The target is a BLUF domain-containing protein from Sphingobacteriaceae.

Target sequence: MYFLIYTSYAKSTNEQMLSVLLVQAREKNKACGITGMLLYVRGTFIQLIEGEQAQVKSLYKVIQRDERHLAPVVLMEGEIAERFFSNWSMGYKSISAEQLASEESYKCLNSPSEENKHEIIQLFRILLNEHANYLPVENSFR

Starting nanobody, numbered sequentially along the chain: QVQLVETGGGLVQPGGSLRLSCTASGFKFKGYSSTWYRQAPGKQRELVAVIQASDGRTNYTDSVRGRFTISRDNTKNMVYLQMNSLKPEDTAVYYCNVQLNFSWGQGTQVTVSS

Computed backbone of the complex, before any changes:
Amino acid sequence: MYFLIYTSYAKSTNEQMLSVLLVQAREKNKACGITGMLLYVRGTFIQLIEGEQAQVKSLYKVIQRDERHLAPVVLMEGEIAERFFSNWSMGYKSISAEQLASEESYKCLNSPSEENKHEIIQLFRILLNEHANYLPVENSFR
Amino acid sequence: QVQLVETGGGLVQPGGSLRLSCTASGFKFKGYSSTWYRQAPGKQRELVAVIQASDGRTNYTDSVRGRFTISRDNTKNMVYLQMNSLKPEDTAVYYCNVQLNFSWGQGTQVTVSS
């Protein structure tokens, strides 16, 4: 099993564009056996995707060409024993910068390494398990 | 702990040039993508330019492409925005930022008028 975390800059904060993006991402992720979580914070996307290595790397190439964001960069990637978000074709949370900064492991995103890999993954799990704002067409447990 | 200081704004005539500078304390720009945003009166803050840390690739909003150049000097921990052929619609407060930092500095005012 493989995972990849990247960040990028959203071109637009239009909620309709985000809704369309999430529907498309969930359909494609289901077809490719991809699970993960997308965070949106003050114009920034931070996304974790997981699945078979070939599928994860293929999806990231598509993400790199997506015109809805700019300057995607991989924060970390590697092998994992099992999925962290197996019930989520794509989880989504829009959070404030204050919410993100209140998590002790947030600082790990600025200096990702093998030593803090698990703290970064746990950050996503903690944020996902809090009450989240979901788009109207999103199902939290699929 | 991250503090961003923008400088180099001012009043300039249409067709003129300005060079904005950004310094940071509490982190180094190396390894992080850097951005310039601007906010005109009554408008939302918008992305102007980005320079990627990994390969130095740049991207610009359409209204400034060909006129503005983002650059950085990792040795001096500085990010720049060279602004040429300025137009009245470029009037705004300009802000720099870096990847995964969500605090804003005070910005620097750019005013383009005759």

All structures and outcomes described here are predicted by computation, and none has been checked by experiment.

The first mutant changes Val98 to Met and Ser103 to Gln in the binder's CDR3, and it comes out level with the starting design in the prediction. Met98, like valine, only grazes target Tyr9, while Gln103 gives up a marginal contact with target Arg42. Binder Leu100 also loses its backbone hydrogen bond to target Tyr106, at no evident net cost. The starting design remains the current lead.

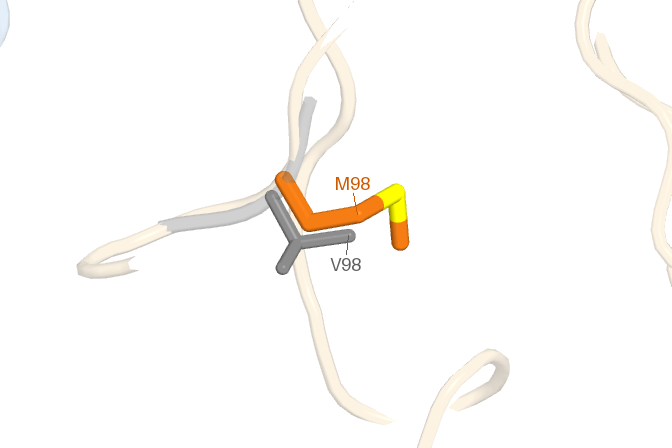
Val98 to Met, with the old side chain in gray and the new in orange; target residues, blue in other close-ups, are too distant to be drawn. These views use one predicted model apiece and draw its polar contacts as dashes; the description keeps to bonds found in a majority of the models.

Substituting binder Gln99 to Trp is strongly disfavored by the calculation. The glutamine rests against Thr7 on a target strand, and its backbone hydrogen bonds to target Tyr9. With tryptophan the complex cannot be modelled reliably, which suggests that there is no room for the indole ring.

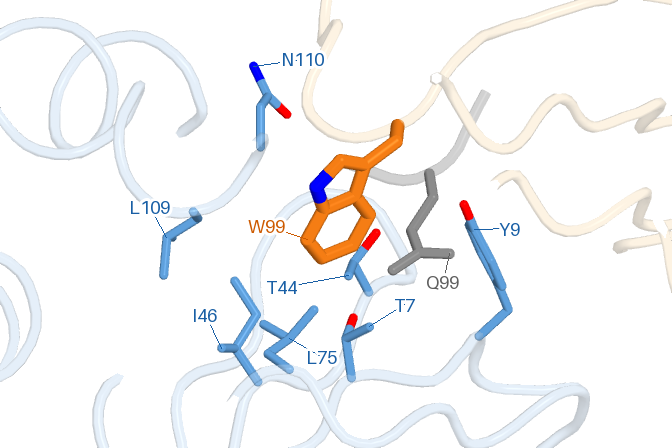
Gln99 to Trp, with target residues including Thr7, Tyr9 and Asn110.

A CDR3 mutant carrying Leu100 to Tyr and Ser103 to Asp is far inferior by the score. Binder Leu100 normally sits among the hydrophobic target residues Ile46, Leu75 and Leu109, but the mutant finds no dependable placement. A bulkier, more polar tyrosine may fit this patch poorly, although the new charge at position 103 could contribute.

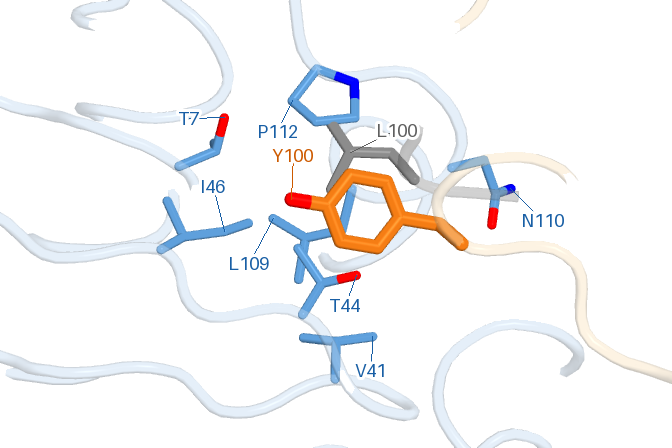
Leu100 to Tyr, with target residues including Ile46, Leu109 and Asn110.

With Tyr32 to Thr in CDR1 and Val50 to Tyr in CDR2, the binder comes out behind in the prediction. Thr32 loses the hydrogen bond that tyrosine makes to the backbone of target Asn110. Val50 contacts target Tyr9, Leu70 and Ala71, whereas Tyr50 keeps only Ala71. Binder Gln52 and Asn59 also lose their contacts, as if the larger ring held CDR2 away.

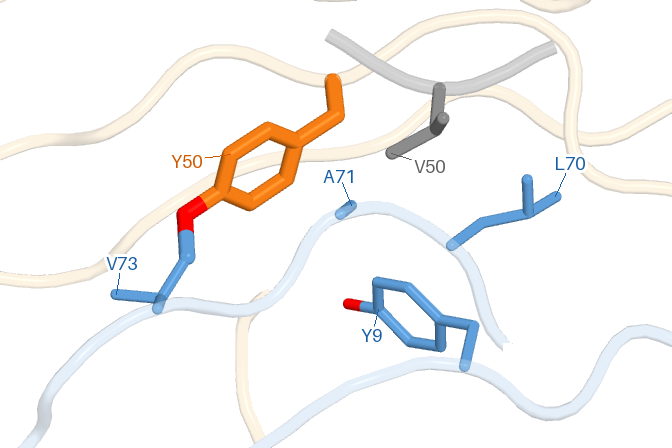
Val50 to Tyr beside target Tyr9, Leu70, Ala71 and Val73.

The calculation disfavors the CDR3 pair Leu100 to Ser and Phe102 to Leu. Serine trades the leucine's hydrophobic packing for a hydrogen bond to the backbone of target Leu109 and a contact with target Pro112. Leu102 keeps the backbone hydrogen bond to target Arg42, but of the broad surface covered by phenylalanine it lies against only the target's own Leu100. The binder shifts, and new contacts between framework Gln44 and target Ser12 and Asn14 apparently fail to compensate.

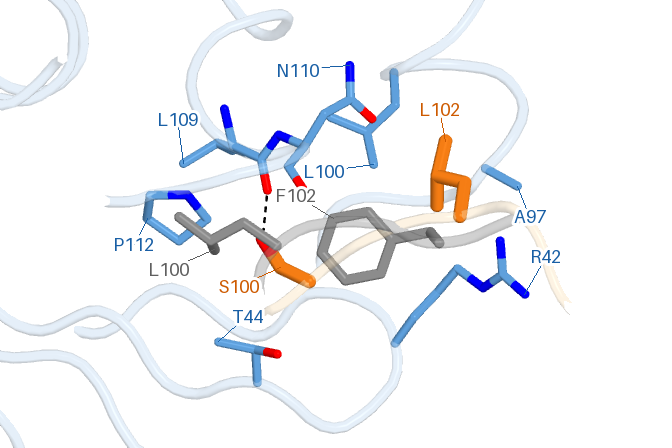
Leu100 to Ser and Phe102 to Leu, with target residues including Arg42, Leu100, Leu109 and Pro112.

Combining Thr35 to His in CDR1 with Val98 to Pro in CDR3 leaves the mutant far behind in the prediction. Both original residues meet target Tyr9, the valine only lightly, and no reliable complex emerges after the change. Histidine may crowd the tyrosine, or proline may distort the base of CDR3; the two effects cannot be separated.

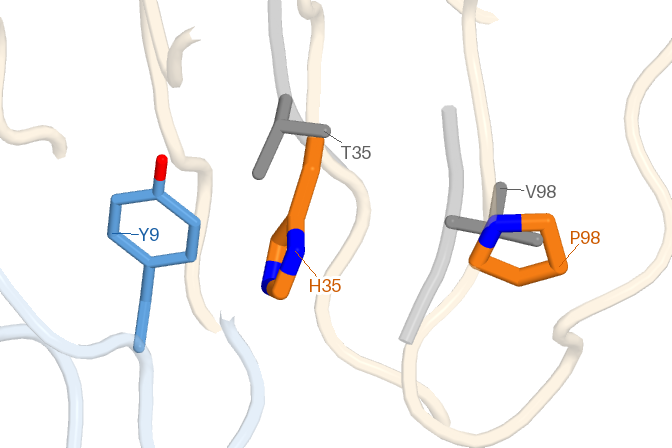
Thr35 to His and Val98 to Pro beside target Tyr9.

Binder Phe102 to Gly is greatly inferior by the score. The phenylalanine nestles among target Val41, Arg42, Thr44, Ala97, Leu100 and Tyr106, and without it the binder's placement becomes uncertain. Glycine removes the ring and adds backbone flexibility. Together with the earlier leucine mutant, this suggests that the site needs a large hydrophobic group.

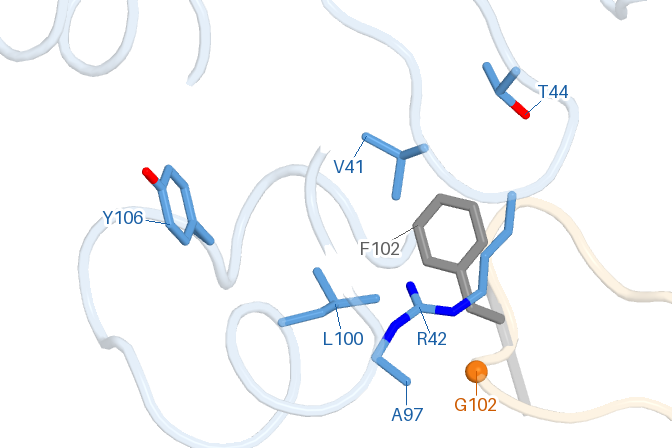
Phe102 to Gly among target Val41, Arg42, Thr44, Ala97, Leu100 and Tyr106.

Changing binder Thr35 to Asp is neither favored nor disfavored by the calculation. Aspartate keeps the contact with target Tyr9 and adds a hydrogen bond to it, while the backbone of binder Asn101 gains one to target Arg42. The cost of partly burying a carboxylate may cancel these gains, and the substitution is not retained.

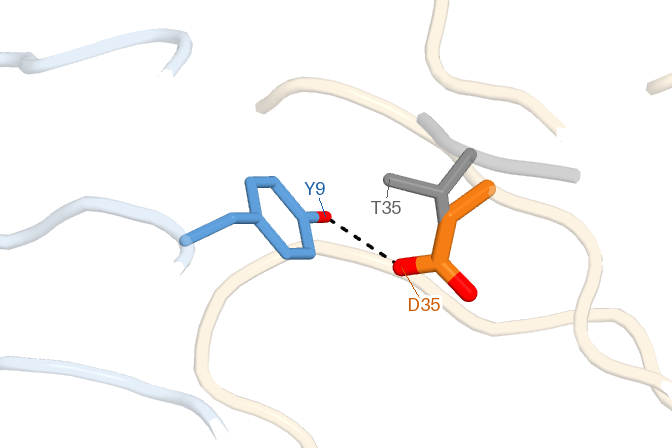
Thr35 to Asp beside target Tyr9.

The CDR1 substitution Tyr32 to Lys comes out ahead in the prediction. Lysine preserves both the contact with target Asn110 and the hydrogen bond to its backbone. The gains lie nearby: binder Ser33 now meets target Tyr9, and binder Gln99 hydrogen bonds to target Asn110 through both backbone and side chain. A slender, flexible donor may let the loops settle more closely than a rigid ring does. This mutant becomes the current lead.

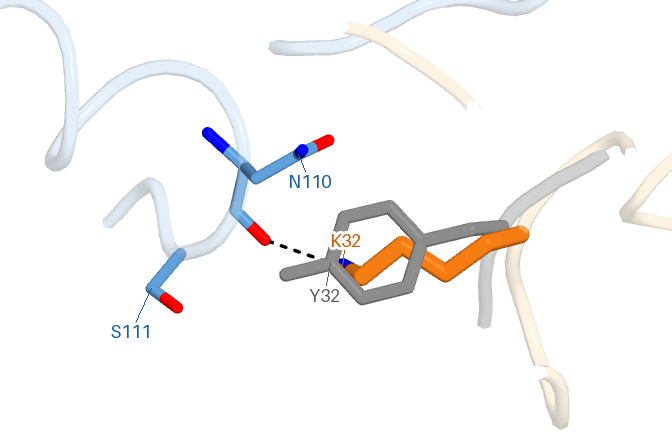
Tyr32 to Lys beside target Asn110 and Ser111.

Against this lead, binder Ser33 to Thr is inferior by the score. Threonine still touches target Tyr9, but the hydrogen bonds between binder Gln99 and target Asn110 disappear. The added methyl group may be enough to disturb the fit of the neighboring CDR3.

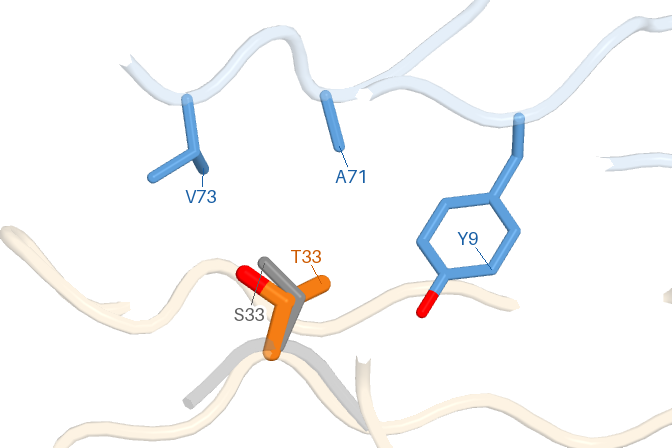
Ser33 to Thr near target Tyr9, Ala71 and Val73.

The calculation heavily disfavors binder Leu100 to Thr. In the current lead, leucine reaches target Ile46, Leu75, Leu109 and Asn110; threonine retains only Leu75, probably because it is too short and polar to fill the site. The binder moves, losing the Lys32 hydrogen bond and the contacts of its Ser33 and Val50 with target Tyr9. Framework Arg45 also ends up beside the like charge of target Arg42.

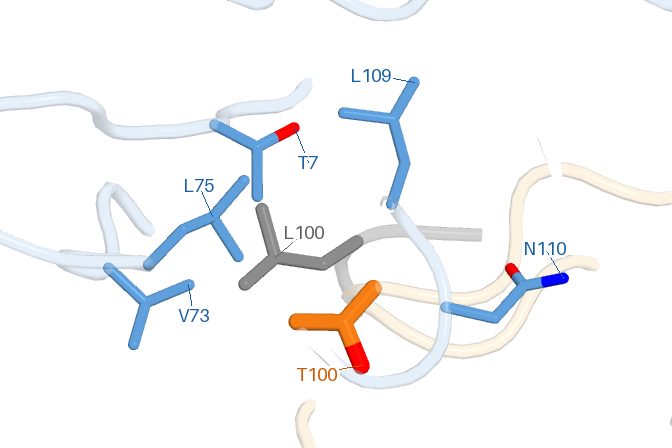
Leu100 to Thr, with the old binder laid onto the new pose, near target residues including Leu75, Leu109 and Asn110.

A CDR2 mutant with Gln52 to Arg and Ala53 to Gly is superior by the score. Whereas glutamine contacts only target Ala71, the longer arginine also reaches target Val73 and hydrogen bonds to the backbone of target Pro72, whose carbonyl suits a guanidinium donor. Gly53 merely brushes Val73 but may help the loop adjust, so neither substitution can take sole credit. Although binder Gln99 loses its backbone hydrogen bond to target Tyr9, both substitutions join Lys32 in the current lead.

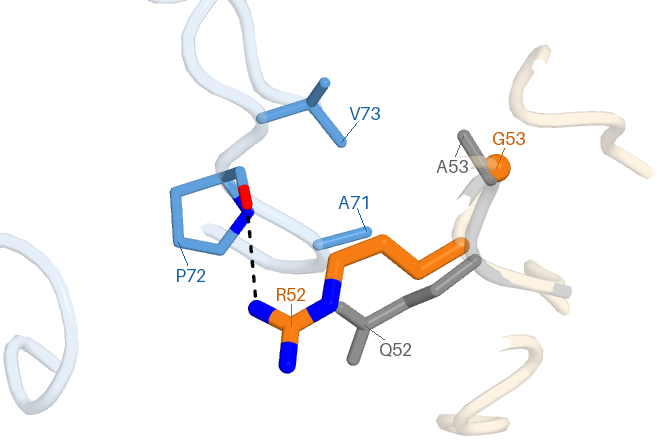
Gln52 to Arg and Ala53 to Gly beside target Ala71, Pro72 and Val73.

Pairing Ser33 to Val with Arg52 to Gln puts the binder behind in the prediction. Val33 keeps target Tyr9 and adds target Ala71, and binder Gln99 recovers its bond to Tyr9. However, Gln52 forfeits the interactions with target Pro72 and Val73, and binder Val50 parts from Tyr9. This is consistent with a useful role for arginine, though valine, branched like the threonine tried at position 33, may carry its own penalty.

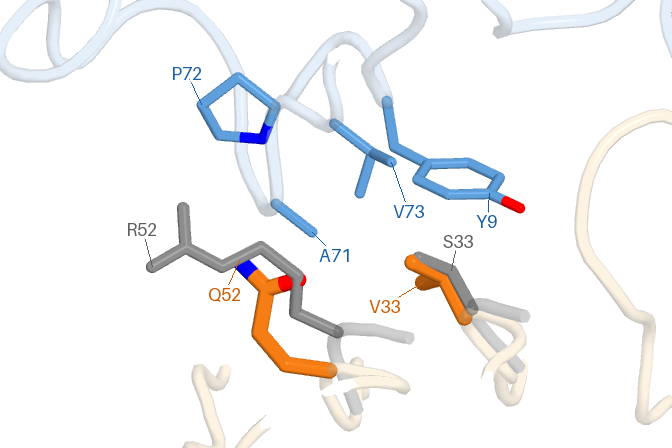
Arg52 to Gln and Ser33 to Val near target Tyr9, Ala71, Pro72 and Val73.

Binder Lys32 to Ser with Val50 to Leu is strongly disfavored by the calculation. Serine, like threonine before it, appears too short to reach the backbone of target Asn110. Leu50 keeps target Tyr9 and Ala71 but loses Leu70, while binder Arg52 releases target Pro72 and Val73 and binder Ser33 leaves Tyr9. New contacts from binder Phe29 to target Leu75 and Pro112 do not rescue the mutant.

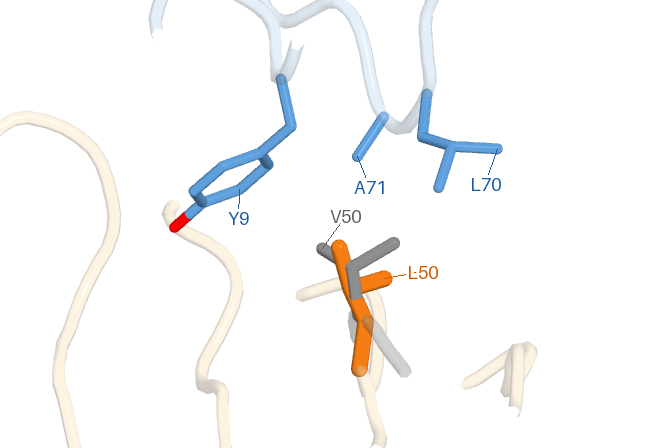
Val50 to Leu beside target Tyr9, Leu70 and Ala71.

In CDR2, Gly53 to Ala together with Asp55 to Asn comes out behind in the prediction. Position 55 makes no lasting target contact with either side chain, and the only losses are at target Val73, where the faint glycine contact and the packing of binder Arg52 both disappear. Glycine may help position the arginine, but an effect of removing the aspartate's charge cannot be excluded.

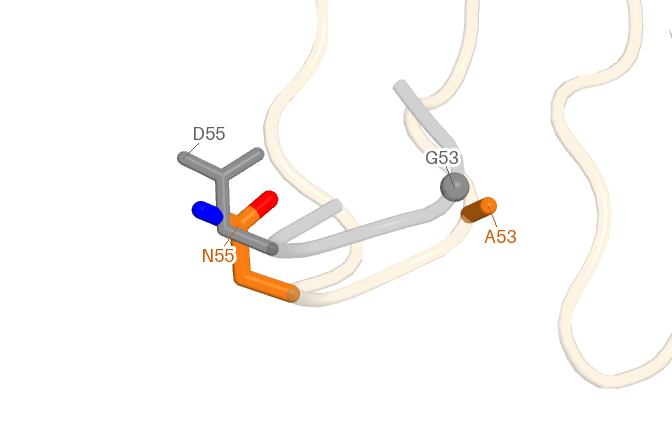
Gly53 to Ala and Asp55 to Asn, with no target residue near enough to be drawn.

Changing binder Leu100 to Ile gives a mutant that is far inferior by the score. Isoleucine keeps target Leu109 and Asn110, adding a contact with target Thr7 and a backbone hydrogen bond to Asn110, but it loses target Ile46 and Leu75. Because the two side chains are isomers, the site appears to select for shape as well as hydrophobicity.

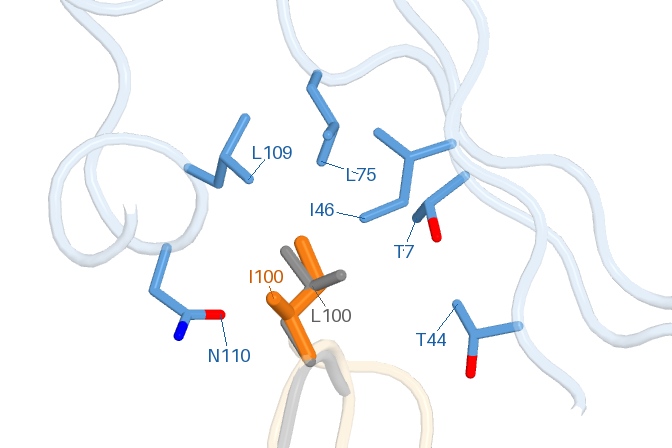
Leu100 to Ile among target residues including Thr7, Ile46, Leu75, Leu109 and Asn110.

The best design overall carries Tyr32 to Lys, Gln52 to Arg and Ala53 to Gly. It comes out far ahead of the starting nanobody in the prediction, and its interface is modelled with confidence.

Final sequence: QVQLVETGGGLVQPGGSLRLSCTASGFKFKGKSSTWYRQAPGKQRELVAVIRGSDGRTNYTDSVRGRFTISRDNTKNMVYLQMNSLKPEDTAVYYCNVQLNFSWGQGTQVTVSS

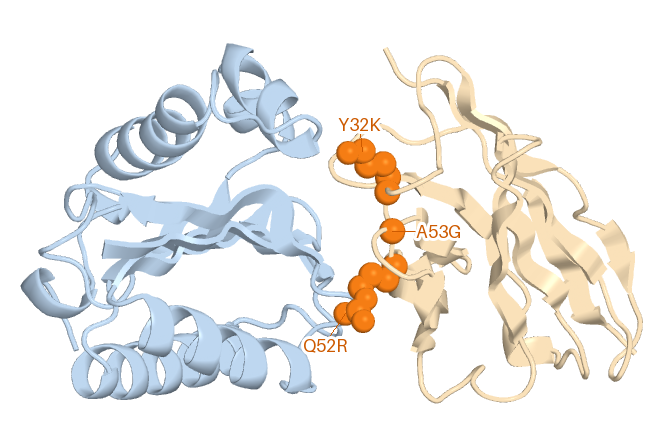
The whole final complex, with the target in pale blue, the binder in pale orange and the side chains that differ from the start as orange spheres.

Against this target, the predictions favor a binder anchored by CDR3. They prefer leucine at binder position 100, against target Ile46, Leu75 and Leu109, and phenylalanine at 102, between the target's Val41 to Thr44 segment and its helical Ala97 and Leu100. Glutamine at binder position 99 supplies a contact with target Thr7 and hydrogen bonds to target Asn110. Around this core, long hydrogen bond donors that reach the target's backbone are favored: binder Lys32 for Asn110, and binder Arg52, accompanied by Gly53, for Pro72. Compact binder residues, Ser33, Thr35 or Asp35, and Val50, suit target Tyr9, while binder Val50 and Asn59 cover target Leu70.

The predictions disfavor reshaping binder Leu100, removing the ring at 102, placing tryptophan at 99 or introducing a branched side chain at 33. Short side chains at 32, larger ones at 50, histidine at 35 and proline at 98 also seem best avoided, although that evidence comes only from paired substitutions. Added hydrogen bonds are not predicted to make up for lost hydrophobic fit in CDR3.